Changing a nanobody against a YhbY family RNA-binding protein

The target is a YhbY family RNA-binding protein from a Spirochaetota bacterium, possibly a single domain of it.

Target sequence: MNSIPRKKIKYLKACAHGMKPVVLIGKNGLSQAVLNAIDEVLLSHELIKIKFIDCKEERRELAQQIVEKTGSSLVTMIGNVLIIYRQHPEAEKRQYELAAM

Starting nanobody, numbered sequentially rather than by an antibody scheme: QVKLQQSGGGLVQPGGSLRLSCAASESISSIDLMGWYRQAPGNQRELVATIRSGGRTRYADSVKGRFTISRDNAKNTVYLQMNNLEPGDTAVYYCNLLRFERNIISGDYWGQGTQVTVSS

Backbone model:
Amino acid sequence: MNSIPRKKIKYLKACAHGMKPVVLIGKNGLSQAVLNAIDEVLLSHELIKIKFIDCKEERRELAQQIVEKTGSSLVTMIGNVLIIYRQHPEAEKRQYELAAM
Amino acid sequence: QVKLQQSGGGLVQPGGSLRLSCAASESISSIDLMGWYRQAPGNQRELVATIRSGGRTRYADSVKGRFTISRDNAKNTVYLQMNNLEPGDTAVYYCNLLRFERNIISGDYWGQGTQVTVSS
């Protein structure tokens, strides 16, 4: 389970404000190509937004699949927007100061 | 809708080579990401290689130095040159196109699959 302490979630939500989504997800679900693209962006940016289109009933399940299959952590889900975070394994490449919280 | 037509698979001995082709039914515009994935029985589909319109490539560690992805935009075609094939490369190979609009993935298209079998 990739949970983040609430103090750090508040910081990451503020950082994500104004970010553009990297993918639109509809009823077609998640292919391995989409998951690999998400993985690549997580490595580069650590914190990203994903937008769901016309899948209100499916979006919670899809969000869970994304988090599980990418090994990311849920920051929040606001309406049709999912915000996830995955810390870069190399400390020198990390972009967010979670340890100083 | 973009359709992807694959060709070029088959049976080959270890150490041999194959070239896979994937032709798109529509013009492939400048921002799309194309790639090859493979799936062996009982396994999840896995990345083999991708190429962006600018030419930047990415390879799975297991194929680096042996496989080369390339694209010919005039023919709307992506290729996978597979050299030094090993039995572990046996799988169905799928071509993929991710369409980007304003830096957002807006389309996800797959070819029909091509069997590659490397038998000792």

All structures and binding outcomes here are computed, not measured.

The first variant puts glutamine in place of the binder's Leu98, a CDR3 residue resting on the target's helical Ala33. How does its predicted affinity compare with the starting design's?

Prediction: It falls far short, and no reliable bound arrangement emerges. A polar amide probably suits alanine's methyl group poorly. The starting design remains the current lead.

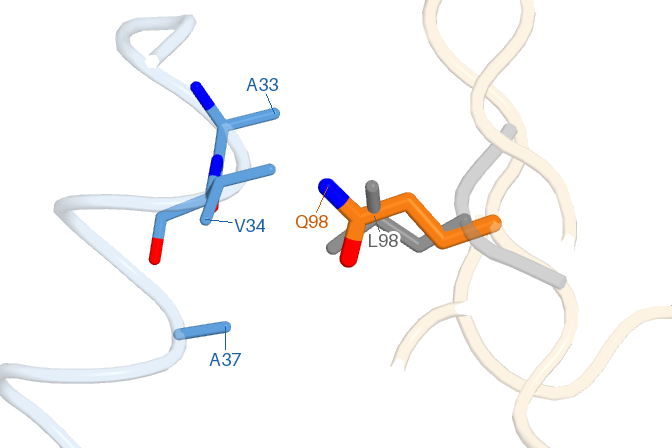
Glutamine in place of Leu98, overlaid on the earlier pose near target Ala33, Val34 and Ala37, with the old side chain gray, the new one orange and target residues blue. Throughout, dashed lines are the polar contacts of just the one model drawn; the description keeps to bonds found in a majority of the models.

In CDR3, Asn103 grazes the target's Val22, while Asp108 hydrogen-bonds to the target's Ser31 and lies against its Val34. Does methionine in place of Asn103, with serine in place of Asp108, help, hurt or make no difference?

Prediction: It hurts badly, leaving the complex uncertain. Serine may be too short to keep the hydrogen bond, though either change could be responsible. Both are dropped.

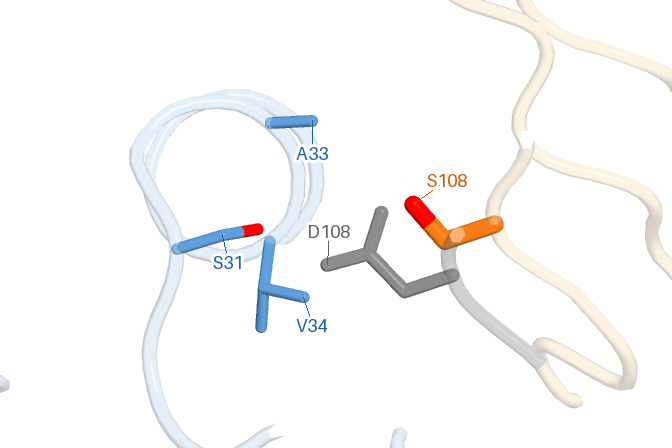
Serine in place of Asp108, with target Ser31, Ala33 and Val34.

Arg58, in CDR2, forms salt bridges with the target's Asp39 and Glu40. What does lysine in place of Arg58 do to complex formation?

Prediction: Complex formation is favored, and this variant becomes the current lead. Lysine keeps only the bridge to Glu40. Its positive charge still suits this acidic patch, but the contacts do not explain the gain.

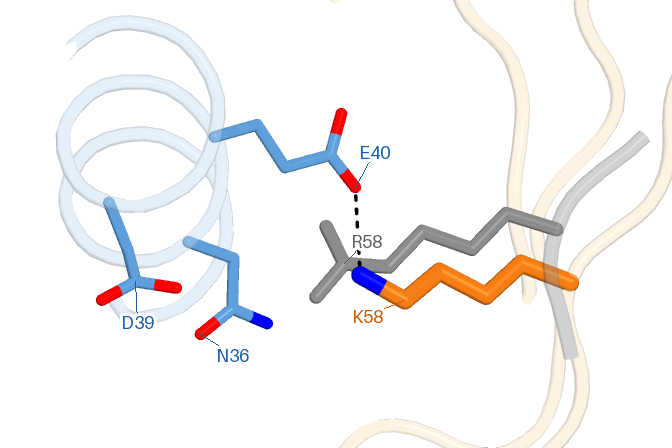
Lysine in place of Arg58, with target Asn36, Asp39 and Glu40.

Now take valine in place of Leu98, over the target's Ala33, and tryptophan in place of Ile105. This CDR3 isoleucine makes backbone hydrogen bonds with the target's Val22 and Leu24 and touches its Val23. How does the variant compare with the current lead?

Prediction: It is expected to bind far more weakly, with no dependable placement on the target. Tryptophan may crowd the paired backbones, or valine may fit poorly; the two effects cannot be separated.

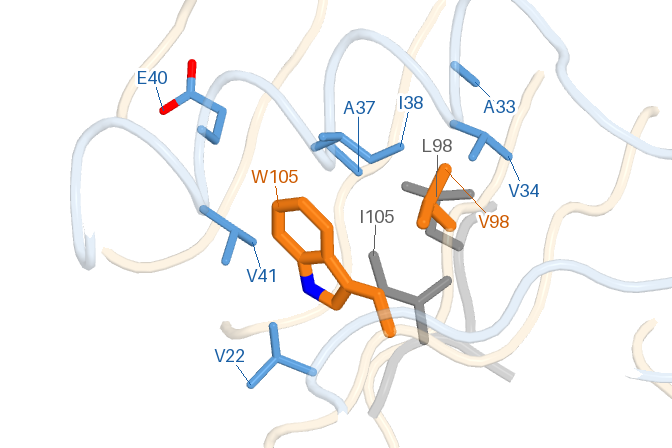
Valine in place of Leu98 and tryptophan in place of Ile105, with target residues including Val22, Ala33 and Val34.

How would you rate leucine in place of Ile105, the residue paired with the target's strand around Val23?

Prediction: It helps, and joins Lys58 in the current lead. Leucine preserves the backbone bonds and the Val23 contact while also reaching the target's Val34, although binder Ile104 loses touch with the target's Pro21 and Val23. Branching farther from the backbone may fit this nonpolar space between strand and helix better.

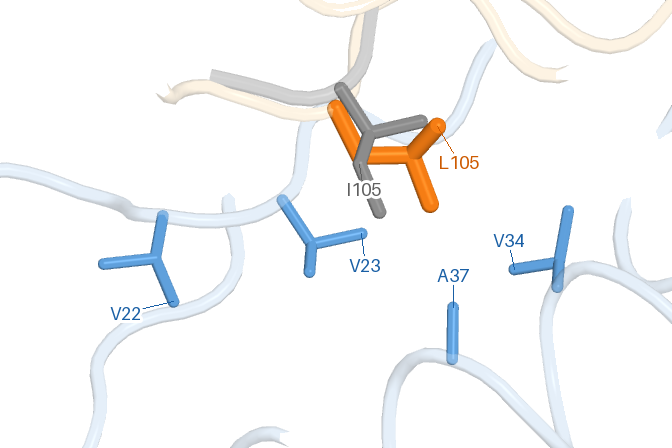
Leucine in place of Ile105, with target Val22, Val23, Val34 and Ala37.

Arg102, in CDR3, sits near the target's similarly charged Lys20, and Leu105 lies against the target's Val23 and Val34. How is complex formation affected by aspartate in place of Arg102 and glutamate in place of Leu105?

Prediction: It is strongly disfavored, and no convincing complex appears. Burying a carboxylate among valines could outweigh any relief of charge repulsion, but neither change is tested alone.

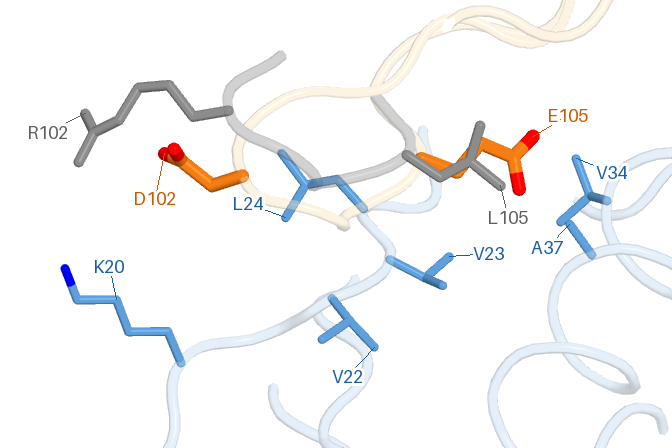
Aspartate in place of Arg102 and glutamate in place of Leu105, overlaid on the earlier pose near target Lys20, Val23 and Val34.

Lys58 forms a salt bridge with the target's Glu40. With histidine in place of Lys58, how does predicted affinity compare with the current lead's?

Prediction: It falls short. Histidine makes no lasting target contact, probably because it is shorter than lysine or arginine and mostly uncharged at neutral pH. Lysine stays.

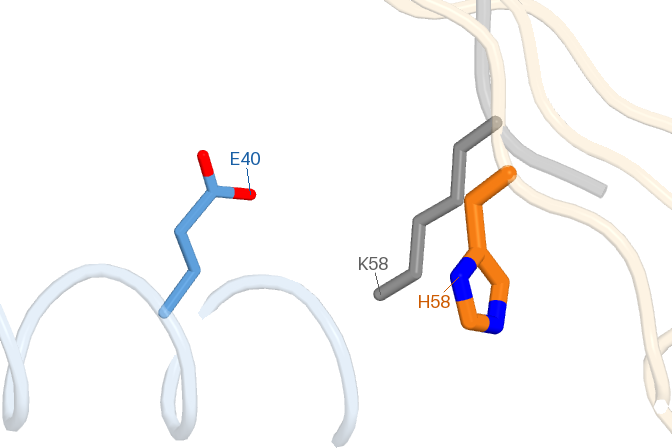
Histidine in place of Lys58, with target Glu40.

In CDR3, Ile104 touches the target's Val22 and Leu24, while Leu105 touches its Val23 and Val34. Is leucine in place of Ile104, with phenylalanine in place of Leu105, helpful, harmful or neutral?

Prediction: Very harmful, with no trustworthy bound structure. Both residues remain hydrophobic, which suggests that shape matters here. The aromatic ring may be too bulky, though the change at 104 could contribute.

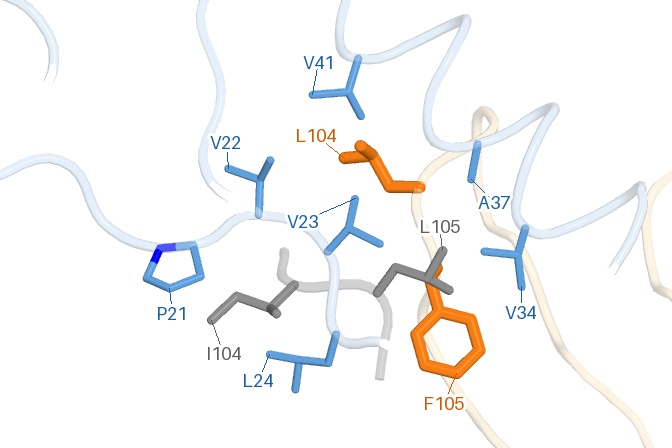
Leucine in place of Ile104 and phenylalanine in place of Leu105, with target residues including Val22, Val23, Leu24 and Val34.

Ser106, in CDR3, only brushes the target's Leu24. What happens to complex formation with glycine in place of Ser106?

Prediction: It is disfavored, so serine stays. The faint Leu24 contact persists and offers no explanation. Glycine may loosen the backbone beside the hydrogen-bonded residue 105.

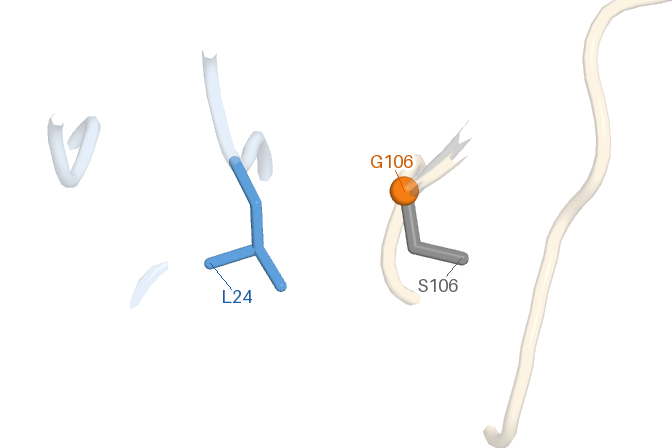
Glycine in place of Ser106, with target Leu24.

Leu98 rests on the target's Ala33. How does a variant with isoleucine in place of Leu98 stand against the current lead?

Prediction: It is modelled to bind less well, despite added contacts. Isoleucine touches the target's Ala33, Val34 and Ala37, and binder Leu33, Asn96 and Phe100 pick up target Ala37, Ala33 and Val41, respectively. The different branching may nudge the helix into a less favorable fit.

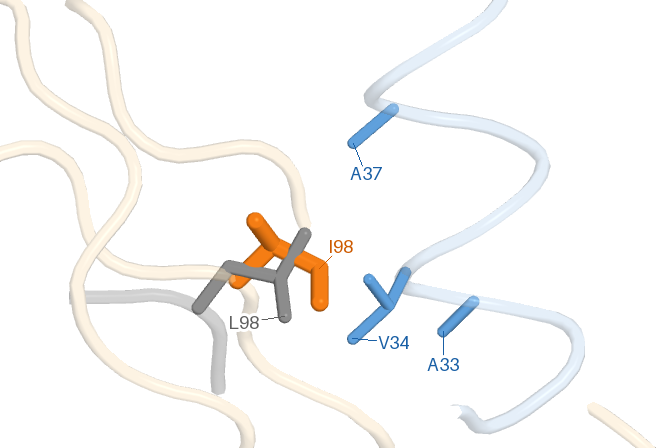
Isoleucine in place of Leu98, with target Ala33, Val34 and Ala37.

In CDR3, Phe100 has no lasting target contact and Asn103 just grazes the target's Val22. Does tryptophan in place of Phe100, with lysine in place of Asn103, help, hurt or do neither?

Prediction: It helps, and both changes enter the current lead. Neither new side chain gains a contact, but binder Ile104 now rests on target Val23, and binder Ser106 on target Leu24. The benefit may come through loop shape and cannot be assigned to either change.

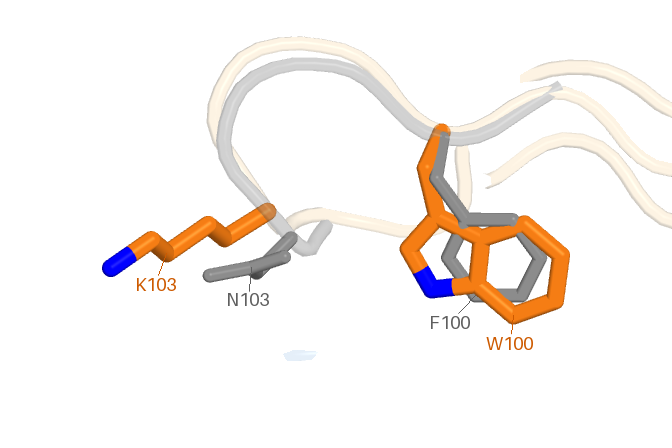
Lysine in place of Asn103 and tryptophan in place of Phe100, with no target residue close enough to draw.

Ile28, in CDR1, makes no stable target contact, whereas Leu98 touches the target's Ala33. What do valine in place of Ile28 and isoleucine in place of Leu98 do to complex formation?

Prediction: They disfavor it. Val28 also makes no stable contact. Ile98 touches target Ala33 and Val34, and binder Trp100 reaches target Val41, while the contacts just gained by Ile104 and Ser106 disappear. Given its earlier result, Ile98 is the likelier cause.

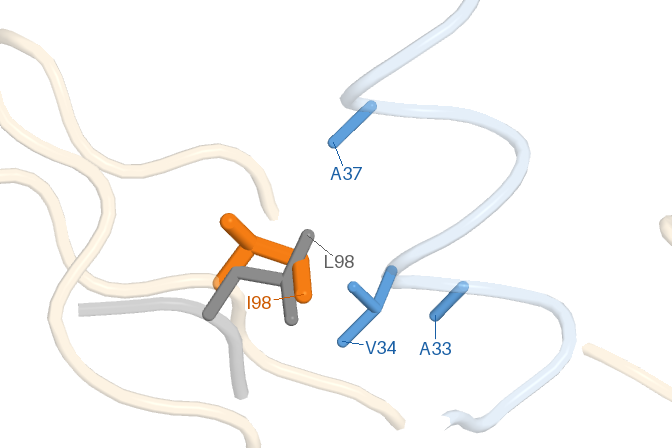
Isoleucine in place of Leu98, with target Ala33, Val34 and Ala37.

Suppose isoleucine in place of Leu98, over the target's Ala33, is the only change, now with Trp100 and Lys103 present. How does predicted affinity compare with the current lead's?

Prediction: It falls far below. The contacts shift just as in the preceding variant, so they do not explain the larger drop. Branching next to the backbone appears to suit this position poorly.

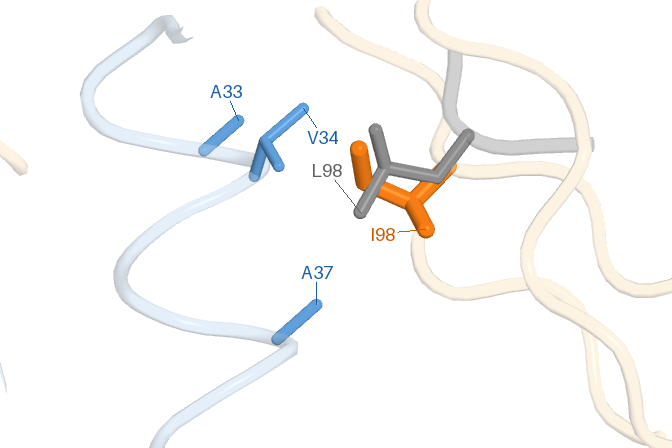
Isoleucine in place of Leu98, beside target Ala33, Val34 and Ala37.

Ile104 now spans the target's Val22, Val23 and Leu24, and Leu98 still meets its Ala33. How would you rate methionine in place of Ile104 together with isoleucine in place of Leu98?

Prediction: It hurts greatly. Methionine trades target Val23 for Pro21. Ile98 again adds target Val34, Trp100 meets target Val41, and Ser106 loses target Leu24. Ile98 alone does comparable harm, so methionine offers no evident rescue and its own effect is unclear.

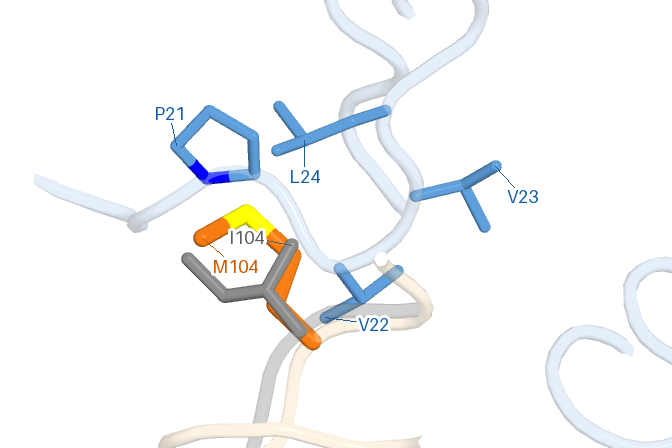
Methionine in place of Ile104, with target Pro21, Val22, Val23 and Leu24.

Ile31, in CDR1, has no persistent target contact. How does complex formation respond to leucine in place of Ile31, plus isoleucine in place of Leu98 at the target's Ala33?

Prediction: It is disfavored, and Leu98 stays. Leu31 finds no lasting partner, and the other contacts shift as they do with Ile98 alone. The loss is milder than with that single change, for no reason the contacts reveal.

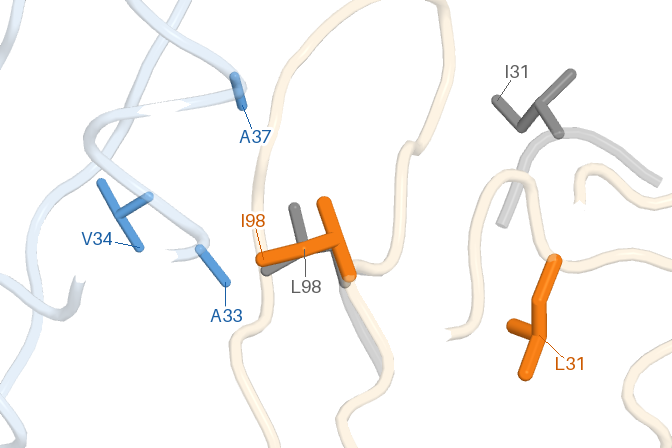
Leucine in place of Ile31 and isoleucine in place of Leu98, with target Ala33, Val34 and Ala37.

In the current lead, Leu105 makes backbone bonds to the target's Val22 and Leu24 and touches its Val23. How does valine in place of Leu105 compare?

Prediction: Its expected affinity is far lower. Valine keeps those contacts, but binder Ile104 loses the target's Val22 and Val23. A smaller side chain may underfill the space and unsettle its neighbor, so backbone pairing alone seems insufficient.

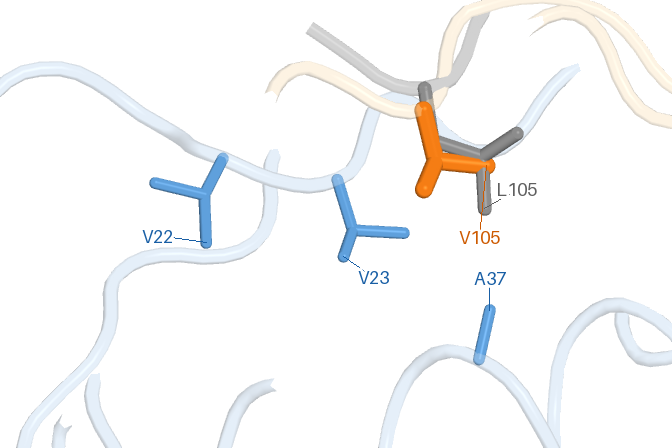
Valine in place of Leu105, with target Val22, Val23 and Ala37.

Is leucine in place of Ile31 alone, at a CDR1 position with no stable target contact, helpful, harmful or neutral?

Prediction: Roughly neutral, and the current lead is kept. Leu31 makes no stable contact either. Binder Ile104 and Ser106 lose target Val23 and Leu24, respectively, at no clear cost, so those same losses probably do not account for the Ile98 results.

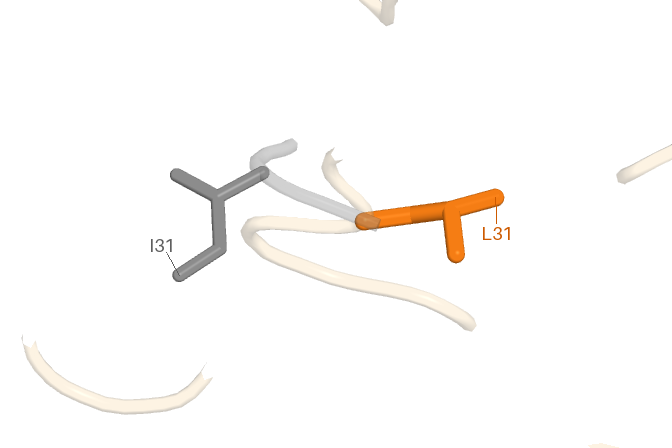
Leucine in place of Ile31, with no target residue close enough to draw.

The best design overall carries Lys58, Trp100, Lys103 and Leu105. It is predicted to bind far better than the starting nanobody, with a confidently modelled interface.

Final sequence: QVKLQQSGGGLVQPGGSLRLSCAASESISSIDLMGWYRQAPGNQRELVATIRSGGRTKYADSVKGRFTISRDNAKNTVYLQMNNLEPGDTAVYYCNLLRWERKILSGDYWGQGTQVTVSS

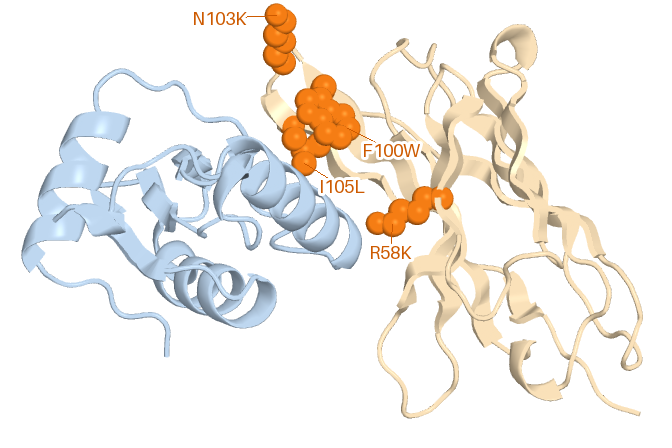
The whole final complex, with the target pale blue, the binder pale orange and side chains that differ from the start shown as orange spheres.

The predictions favor a binder whose CDR3 pairs backbone to backbone with the target's Val22 and Leu24, with medium-sized aliphatic side chains alongside. Leucine does best at binder position 105, ahead of isoleucine and valine, while Ile104 covers the neighboring target surface and serine beats glycine at 106. Aromatic or acidic residues at 105 look best avoided, although they appear only in paired changes.

On the target's helix, the predictions favor Leu98 against Ala33, over both polar glutamine and isoleucine with its extra contacts. Binder Asp108 hydrogen-bonds to target Ser31, framework Trp110 lies on target Ser31 and Ala33, and framework Tyr37 meets target Gln32, Ala33 and Asn36; none of these three is tested alone.

Near the target's Glu40, long, positively charged side chains are favored. Binder Arg52 keeps its salt bridge, and lysine is preferred to arginine or histidine at 58, though its own bridge is not evident in the final model. Trp100 and Lys103 are worth keeping as a pair, despite having little direct contact with the target.